Antibody Fv design against a bacterial RadC-like JAB domain-containing protein

Target sequence: MFELKFEDKVKVWKDLRTNLETHPRPFEALLHFVSKLPRSSSKTNAWDPKAKIEPWHLIEKDAFTEYEIAQLTAYTLQLTDRFCSSQIEIHISKETKKSILLYLVTVDNFIVIGYNNGITTVEELPTTVVSQKIYKMPTLN

Starting Fv, numbered sequentially along the heavy (H:) and light (L:) chains: VH: QVQLVESGGGLVKPGGSLRLSCAASGFTFSDYIMTWIRQAPGQGLEWVSYIFDNGSWIYYADSVKGRFTISRDNAKNSLFLQMNSLRVEDTAVYYCARDDIYSGLDVWGQGTTVTVSS VL: DIQMTQSPSSLSASVGDRVTITCRASQSIGNYLNWYQQKPGKAPKLLIYAVSNLESGVPSRFSGSGSGTDFTLTISSLQPEDFATYYCQQVYLPPLFTFGQGTRLEIK

The two are predicted to dock like this:
């Protein structure tokens, strides 16, 4: 039972990555995919490096925290030929007016994924959103 | 057959309110991003608002932000646009369109006319 | 915002003519550009997506090209049913789906 569910999840994720290779709107397609994932009320200590989870373990989960959504977003891009050489970063950011944390993915210091559950640019991001910690995804070949 | 049908247009005074509806049929409405686009008389197309299939991301053009509210009811295959504090420059034909992310706005309704006039 | 400028704003041509309409973006938008056709009194219709891909049912006389900031829609042999207004649309920044101002194509 669990192996069939895991194999199905891996296939769905591989199909997503394959589709992104030629997709005319890849960031929206990715956001659309992650927006449908079940959310967890649990909290992950995103500040702890040991909270980093490998892609296949992340895919296996049945529900995702906001940080895990950002991790999956970043891994999905990293593991495509199209974006494997891009500068992909996960930012733990603070919205200083509201004292809340945001988990944002940036691509080539231009596209921002996850602000208000949407896509924006670094230029359009409010100055009250301040990055507190940056995890740089290694480039792959 | 895939179809979108707008309704709720009409004549309204400046400062007034109007609620537009868009009924979808012939496809799985809950799988599509939905959009409102308007066209003033004799003018081009202007994007108005955008809503994800689950409602998770909503965005508005600056010209309508704070005055218009997009919403959807996936159980009723319906898209809505609540328009408040209407201005003469909001006078237009309003179209709903579905967004097939891969190919773009592939299905449009026939439009509903909103006229804002004293 | 990304500005989309079409040229010409209107054009008269004869049946059988080769017609070219251009669209320029105020910044690079890669290949994130669609074309729409709108006939008088009708809703717009998706014609071409991602610069050069014809939507299902669109005649092969339509073609698109370009990248970055400069894009072209071509009708290789104009037909009477091609009388319409044509719009380009950038889809590079999803919340701002900006359209060009339109090019009105009239038959001489």
């Amino acid at each position: 039972m669990f192996e069939l569910k895991f194999e199905d999840k891996v296939k769905v994720w591989k199909d997503l990555r394959t589709n992104l290779e030629t997709h005319p709107r890849p960031f929206e397609a990715l956001l659309h995919f992650v927006s449908k994932l079940p959310r967890s009320s649990s909290k992950t200590n995103a500040w702890d490096p040991k909270a980093k989870i490998e892609p296949w373990h992340l895919i296996e989960k049945d529900a995702f925290t906001e940080y895990e959504i950002a991790q999956l977003t970043a891994y999905t891009l990293q593991l495509t030929d199209r974006f494997c050489s891009s500068q992909i970063e996960i930012h733990i950011s603070k919205e200083t007016k509201k004292s809340i944390l945001l988990y944002l993915v940036t691509v080539d210091n231009f596209i921002v994924i996850g602000y208000n559950n949407g896509i924006t640019t670094v230029e359009e991001l409010p100055t009250t959103v301040v990055s507190q910690k940056i995890y740089k995804m290694p480039t792959l070949n | 057959q895939v179809q979108l049908v707008e309704s709720g247009g009409g004549l309204v005074k400046p400062g007034g309110s109007l609620r537009l509806s868009c009924a979808a049929s012939g496809f799985t409405f809950s799988d599509y991003i939905m959009t409102w686009i308007r066209q003033a008389p004799g003018q081009g197309l202007e994007w108005v608002s955008y809503i994800f299939d689950n409602g998770s991301w909503i965005y508005y053009a600056d010209s309508v932000k704070g005055r218009f509210t997009i919403s959807r009811d996936n159980a009723k295959n319906s898209l809505f646009l609540q328009m408040n504090s209407l201005r003469v420059e909001d006078t237009a034909v309003y179209y709903c369109a579905r967004d097939d992310i891969y190919s773009g706005l592939d299905v449009w309704g026939q439009g509903t006319t909103v006229t804002v006039s004293s | 915002d990304i500005q989309m400028t079409q040229s010409p704003s209107s054009l008269s041509a004869s049946v059988g003519d080769r017609v070219t309409i251009t669209c320029r973006a105020s910044q690079s938008i890669g290949n994130y550009l669609n074309w729409y056709q709108q006939k008088p009194g009708k809703a717009p219709k998706l014609l071409i997506y991602a610069v050069s891909n014809l939507e299902s049912g669109v005649p092969s006389r339509f073609s698109g090209s370009g990248s970055g900031t400069d894009f072209t829609l071509t009708i290789s042999s104009l037909q009477p049913e091609d009388f319409a207004t044509y719009y380009c649309q950038q889809v590079y920044l999803p919340p701002l789906f900006t359209f060009g101002q339109g090019t009105r194509l009239e038959i001489k």

All structures are modelled, and every statement about binding is a prediction drawn from them rather than a measurement.

The first step is H:D31L, and its predicted consequence is weaker binding. The CDR-H1 aspartate only grazes target H32 and K36, and the leucine variant has no reliable pose. A negative charge probably suits the nearby lysine better than a hydrocarbon does.

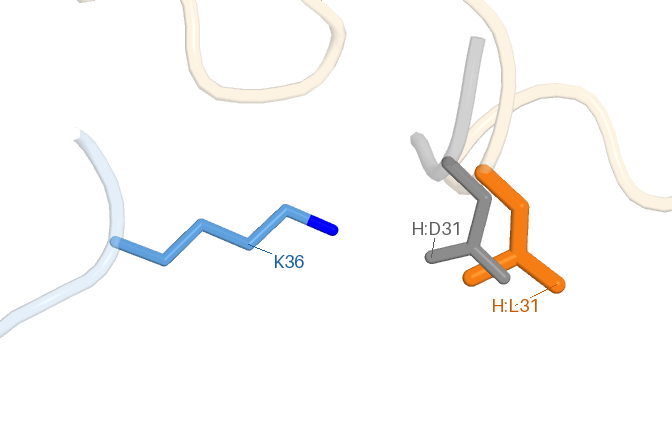
H:D31L beside target K36, with the old side chain gray, the new one orange and target residues blue. Throughout, dashed lines are the polar contacts of just the one model drawn; some don't hold up in repeat predictions, and the text doesn't count them.

Once H:D99Y is made, the binder is predicted to grip much more loosely than the working design, which is still the starting Fv. The CDR-H3 aspartate forms a salt bridge with target R25. The variant cannot be placed confidently, plausibly because tyrosine cannot supply that charge.

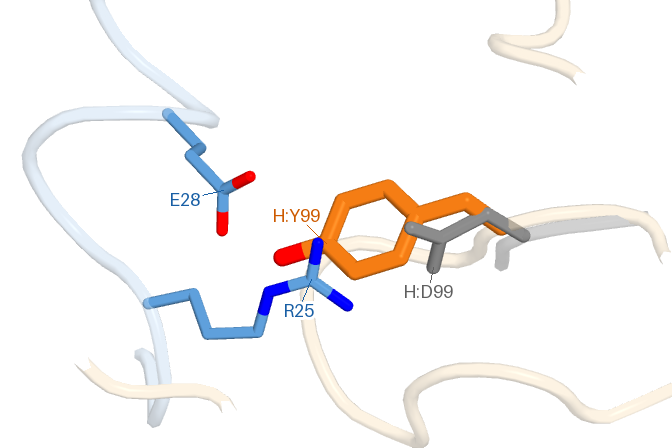
H:D99Y laid onto the earlier design's pose, with target R25 and E28.

With L:V91W, the binder is expected to bind far less tightly. This CDR-L3 valine packs against target R25, and no convincing complex emerges with tryptophan. The large indole may crowd the arginine.

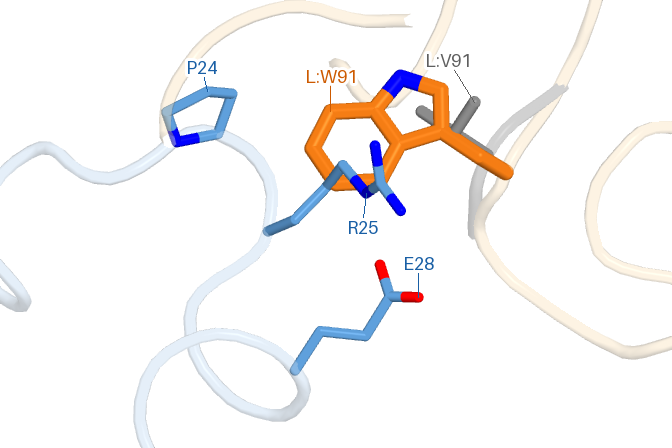
L:V91W laid onto the earlier design's pose, with target P24, R25 and E28.

The H:D99E/H:I101M/L:P95L substitutions sharply reduce predicted affinity. Besides lengthening the acid that pairs with target R25, they replace H:I101, which packs against target H23, R25, E28, A29 and H32 and hydrogen-bonds to R25 through its backbone. L:P95 only brushes target I119. The pose becomes uncertain, and no single change can be blamed.

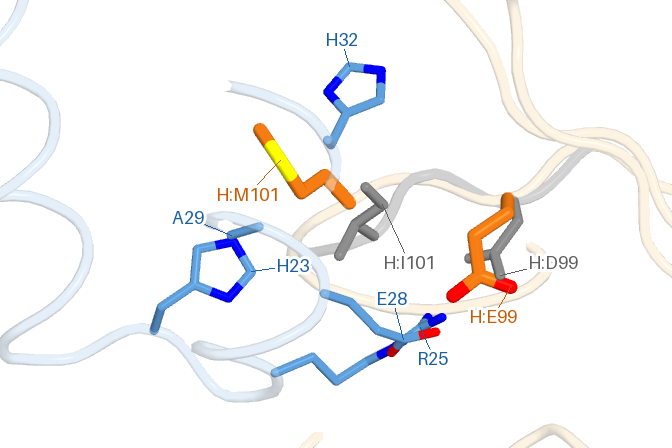
H:I101M and H:D99E laid onto the earlier design's pose, with target H23, R25, E28, A29 and H32.

For H:S56G, the computed consequence is greatly weakened binding. The serine hydrogen-bonds to target N117 through its backbone, which glycine could also do, so contacts do not explain the failure to find a dependable pose. Glycine may make CDR-H2 too flexible.

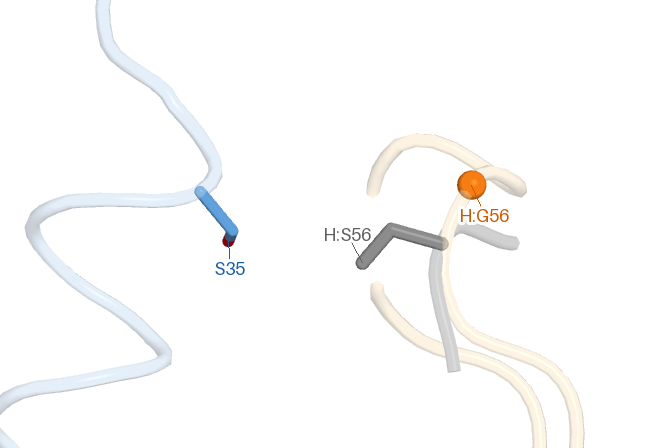
H:S56G with target S35.

Once L:Y92R is in place, the modelled grip is about the same as the working design's. Tyrosine and arginine both pack against target F110, suggesting that a long side chain with a flat end serves as well as a ring. The substitution is not kept.

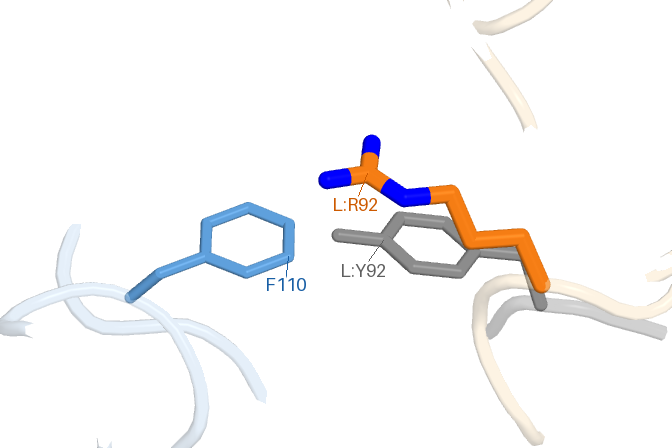
L:Y92R with target F110.

With H:D31F/H:F52G/H:I101V, much looser binding is expected. The set removes the acid near target K36, deletes a ring that packs against target L31, H32 and S35, and shortens the central isoleucine. No trustworthy pose remains. Lost packing is a likely cause, though the three effects cannot be separated.

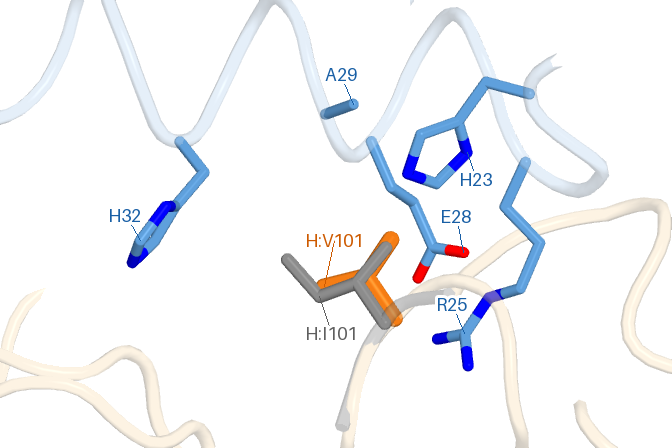
H:I101V laid onto the earlier design's pose, with target H23, R25, E28, A29 and H32.

The H:D100Y substitution greatly lowers predicted affinity and leaves the pose unresolved. The aspartate has only marginal contact with target R25, so it may matter by shaping CDR-H3 or adding negative charge near the arginine.

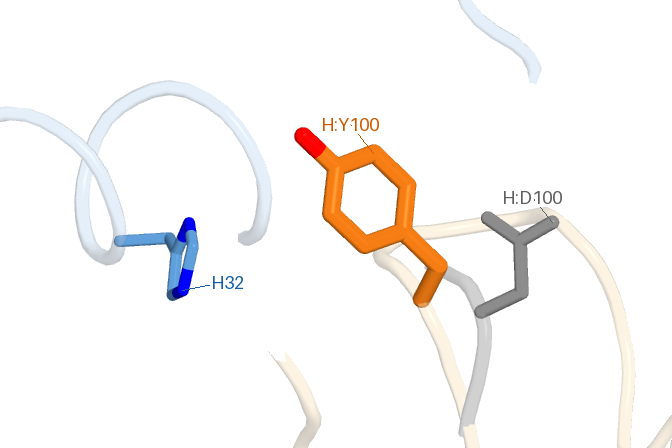
H:D100Y laid onto the earlier design's pose, with target H32.

The predicted consequence of L:P95M is essentially preserved binding. Methionine packs against target I119, which proline hardly reaches, but the H:Y50 hydrogen bond to target E28 and the L:Y32 packing on target R25 disappear. Gain and losses seem to cancel, and the proline stays.

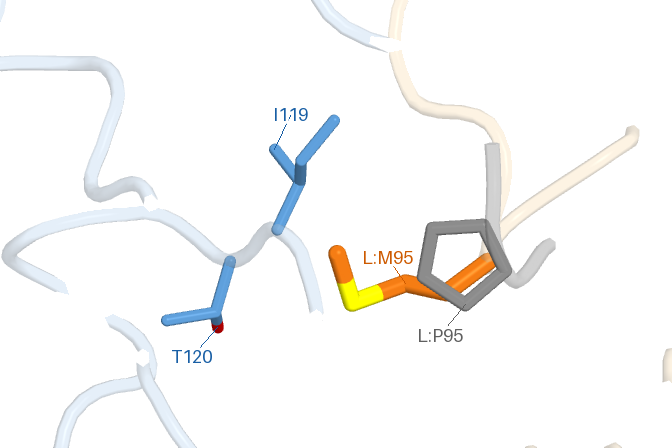
L:P95M with target I119 and T120.

Once H:G104E is introduced, the binder is modelled to hold on far more loosely, with no settled pose. The glycine lies just within reach of target R25. An acid might seem a good partner, but CDR-H3 may lack room for it or need glycine's backbone freedom.

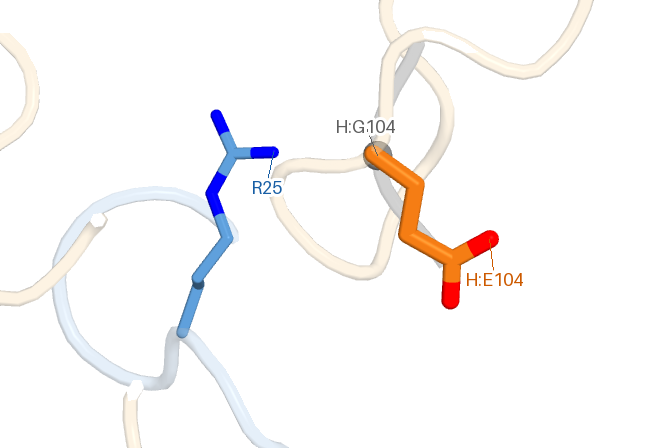
H:G104E laid onto the earlier design's pose, with target R25.

With H:N54D/H:Y102R/L:Y92N, the binder is expected to bind much less tightly. In the working design, H:N54 hydrogen-bonds to the backbone of target S35, H:Y102 packs against target H23 and P24, and L:Y92 rests on target F110. The variant has no credible pose. Removing two rings and an amide hydrogen-bond donor together leaves the cause open.

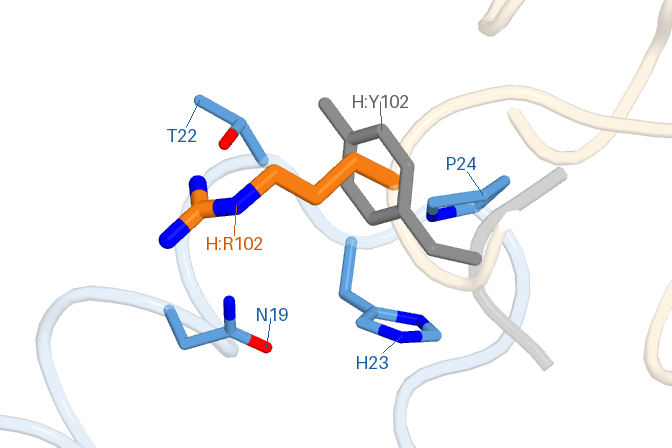
H:Y102R with target N19, T22, H23 and P24.

The L:P94R substitution cuts predicted affinity sharply. Proline packs against target E28 and I119, whereas the arginine variant cannot be positioned reliably. Although it could in principle pair with E28, a long cation may fit poorly so near target R25.

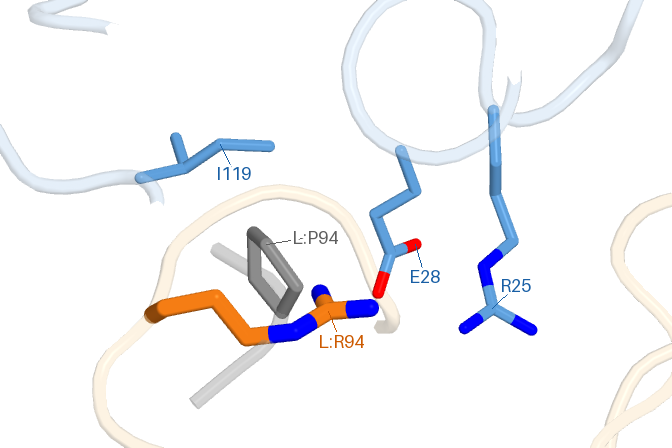
L:P94R laid onto the earlier design's pose, with target R25, E28 and I119.

For L:Y32A, the predicted consequence is greatly strengthened binding. The CDR-L1 tyrosine packs against target P24, R25 and P26 and hydrogen-bonds to target R82. Alanine only skims P24, but neighbouring L:N31 now packs on that proline. Despite its contacts, the ring may have kept the loop from seating well. This variant becomes the working design.

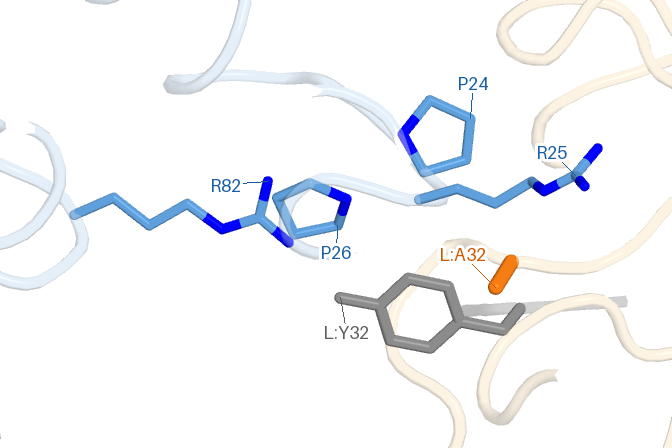
L:Y32A with target P24, R25, P26 and R82.

Once H:D99Y/L:Q27L/L:V91Q is added, the predicted grip is looser than that of the new working design. H:Y99 packs against and hydrogen-bonds to target R25 and E28, while L:Q91 does both with R25 and the H:D100 backbone gains a bond to it. However, the salt bridge is gone, H:I101 and L:F97 stop packing on R25, and L:L27 loses the glutamine's faint contact with target F110. Tyrosine can therefore fit at H:99 in this setting, but the new bonds apparently do not repay the lost charge and packing.

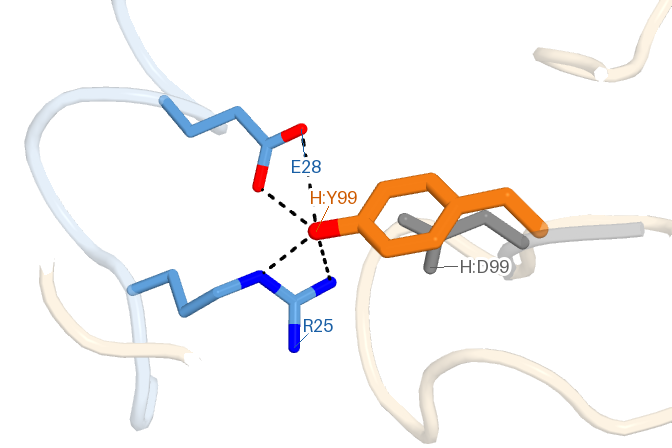
H:D99Y with target R25 and E28.

With H:D53V, the binder is expected to bind more tightly. The CDR-H2 aspartate packs against and hydrogen-bonds to target H32 and forms a salt bridge with target K36. Valine keeps only the packing. The H:N54 bond to target S35 also goes, as do the H:S56 bond and H:W57 packing with target N117. These losses do not explain the gain, though valine may be cheaper to bury against the helix than a charge. The substitution joins L:Y32A in the working design.

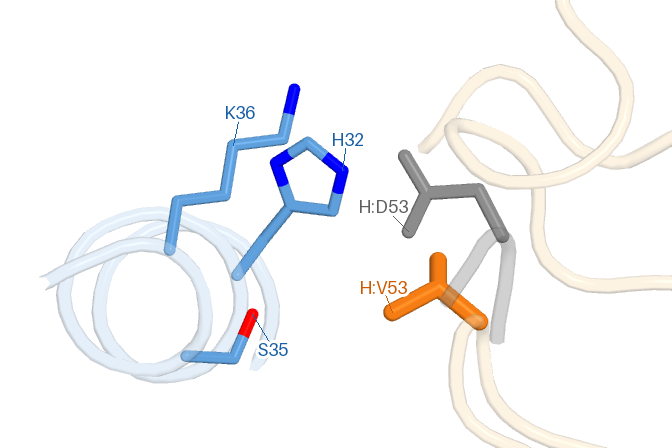
H:D53V with target H32, S35 and K36.

The H:F52R/H:S56N/L:L93I substitutions greatly reduce computed affinity. H:R52 keeps the phenylalanine's contact with target L31 but not with H32, and H:N56, like serine, only grazes target N116 and N117. Packing at L:93 shifts from target F110 to I111 and I119. H:W57 regains target N117 and H:D99 escapes a close approach to the like-charged target E28, but H:V53 leaves H32 and H:I101 loses its backbone bond to target R25. Poorer coverage of H32 may contribute, although no substitution is isolated.

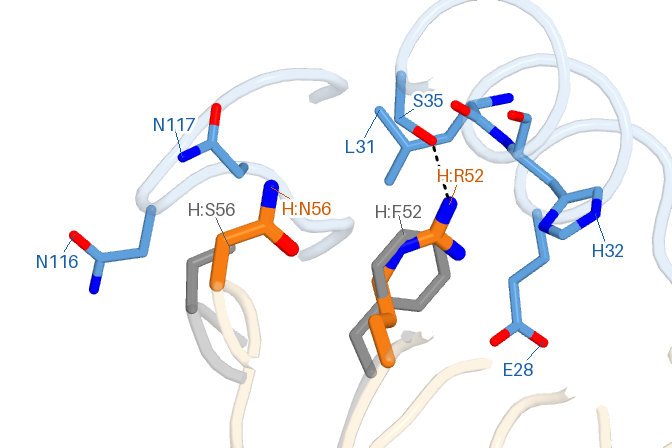
H:F52R and H:S56N with target E28, L31, H32, S35, N116 and N117.

The predicted consequence of H:Y59V/L:P94E/L:L96K is stronger binding. H:V59 gives up the tyrosine's slight contact with target I119 and T120, and L:96 has no steady target contact before or after. L:E94 trades proline's packing on target E28 and I119 for a seemingly unfavourable place near target E124. The benefit may be indirect, since L:L93 gains packing on target F27 and I111 and H:D99 is no longer close to E28. All three are kept, with none credited individually.

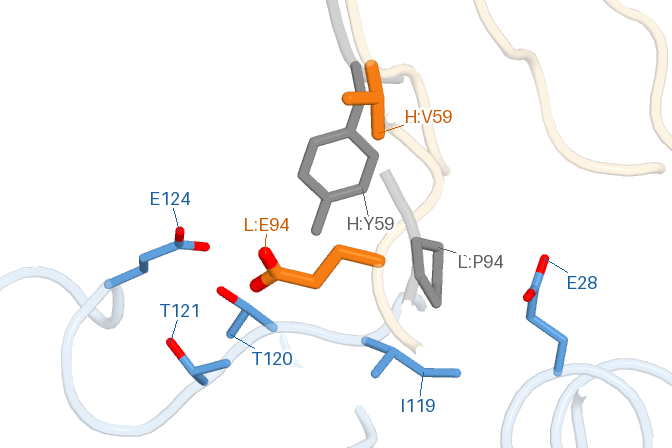
L:P94E and H:Y59V with target E28, I119, T120, T121 and E124.

The best design overall carries H:D53V/H:Y59V/L:Y32A/L:P94E/L:L96K. It has a confidently modelled interface and is predicted to bind far more tightly than the starting Fv.

Final sequence: VH: QVQLVESGGGLVKPGGSLRLSCAASGFTFSDYIMTWIRQAPGQGLEWVSYIFVNGSWIVYADSVKGRFTISRDNAKNSLFLQMNSLRVEDTAVYYCARDDIYSGLDVWGQGTTVTVSS VL: DIQMTQSPSSLSASVGDRVTITCRASQSIGNALNWYQQKPGKAPKLLIYAVSNLESGVPSRFSGSGSGTDFTLTISSLQPEDFATYYCQQVYLEPKFTFGQGTRLEIK

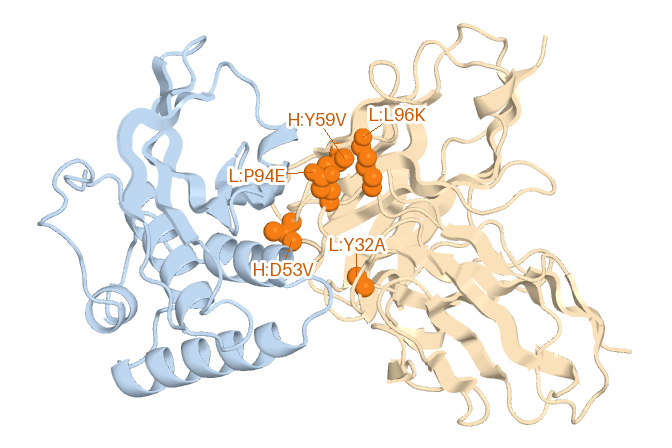
The whole final complex, with the target pale blue, the binder pale orange and side chains that differ from the start as orange spheres.

The predictions favor a binder built around target R25, with aspartate at H:99 for the salt bridge and hydrophobic packing from H:I101, L:V91 and L:F97. Target P24 is best met by H:Y102, L:N31, L:A50 and a small residue at L:32. Along the target helix from E28 to K36, the favored arrangement is a hydrogen bond from H:Y50 to E28, nonpolar cover of L31 and H32 from H:F52, H:V53, H:W57 and H:I101, and aspartate at H:31, which pairs with K36 in the final model. H:W57 also covers target G118 and I119, while leucine at L:93 suits the hydrophobic patch of target F27, F110 and I111.

The models tolerate arginine at L:92 and methionine at L:95 without gain. They disfavor bulky replacements at L:91, H:99, H:100 and H:104, arginine at L:94 and glycine at H:56. Extra contacts alone are a poor guide here, since both single substitutions that improve predicted binding give up polar contacts.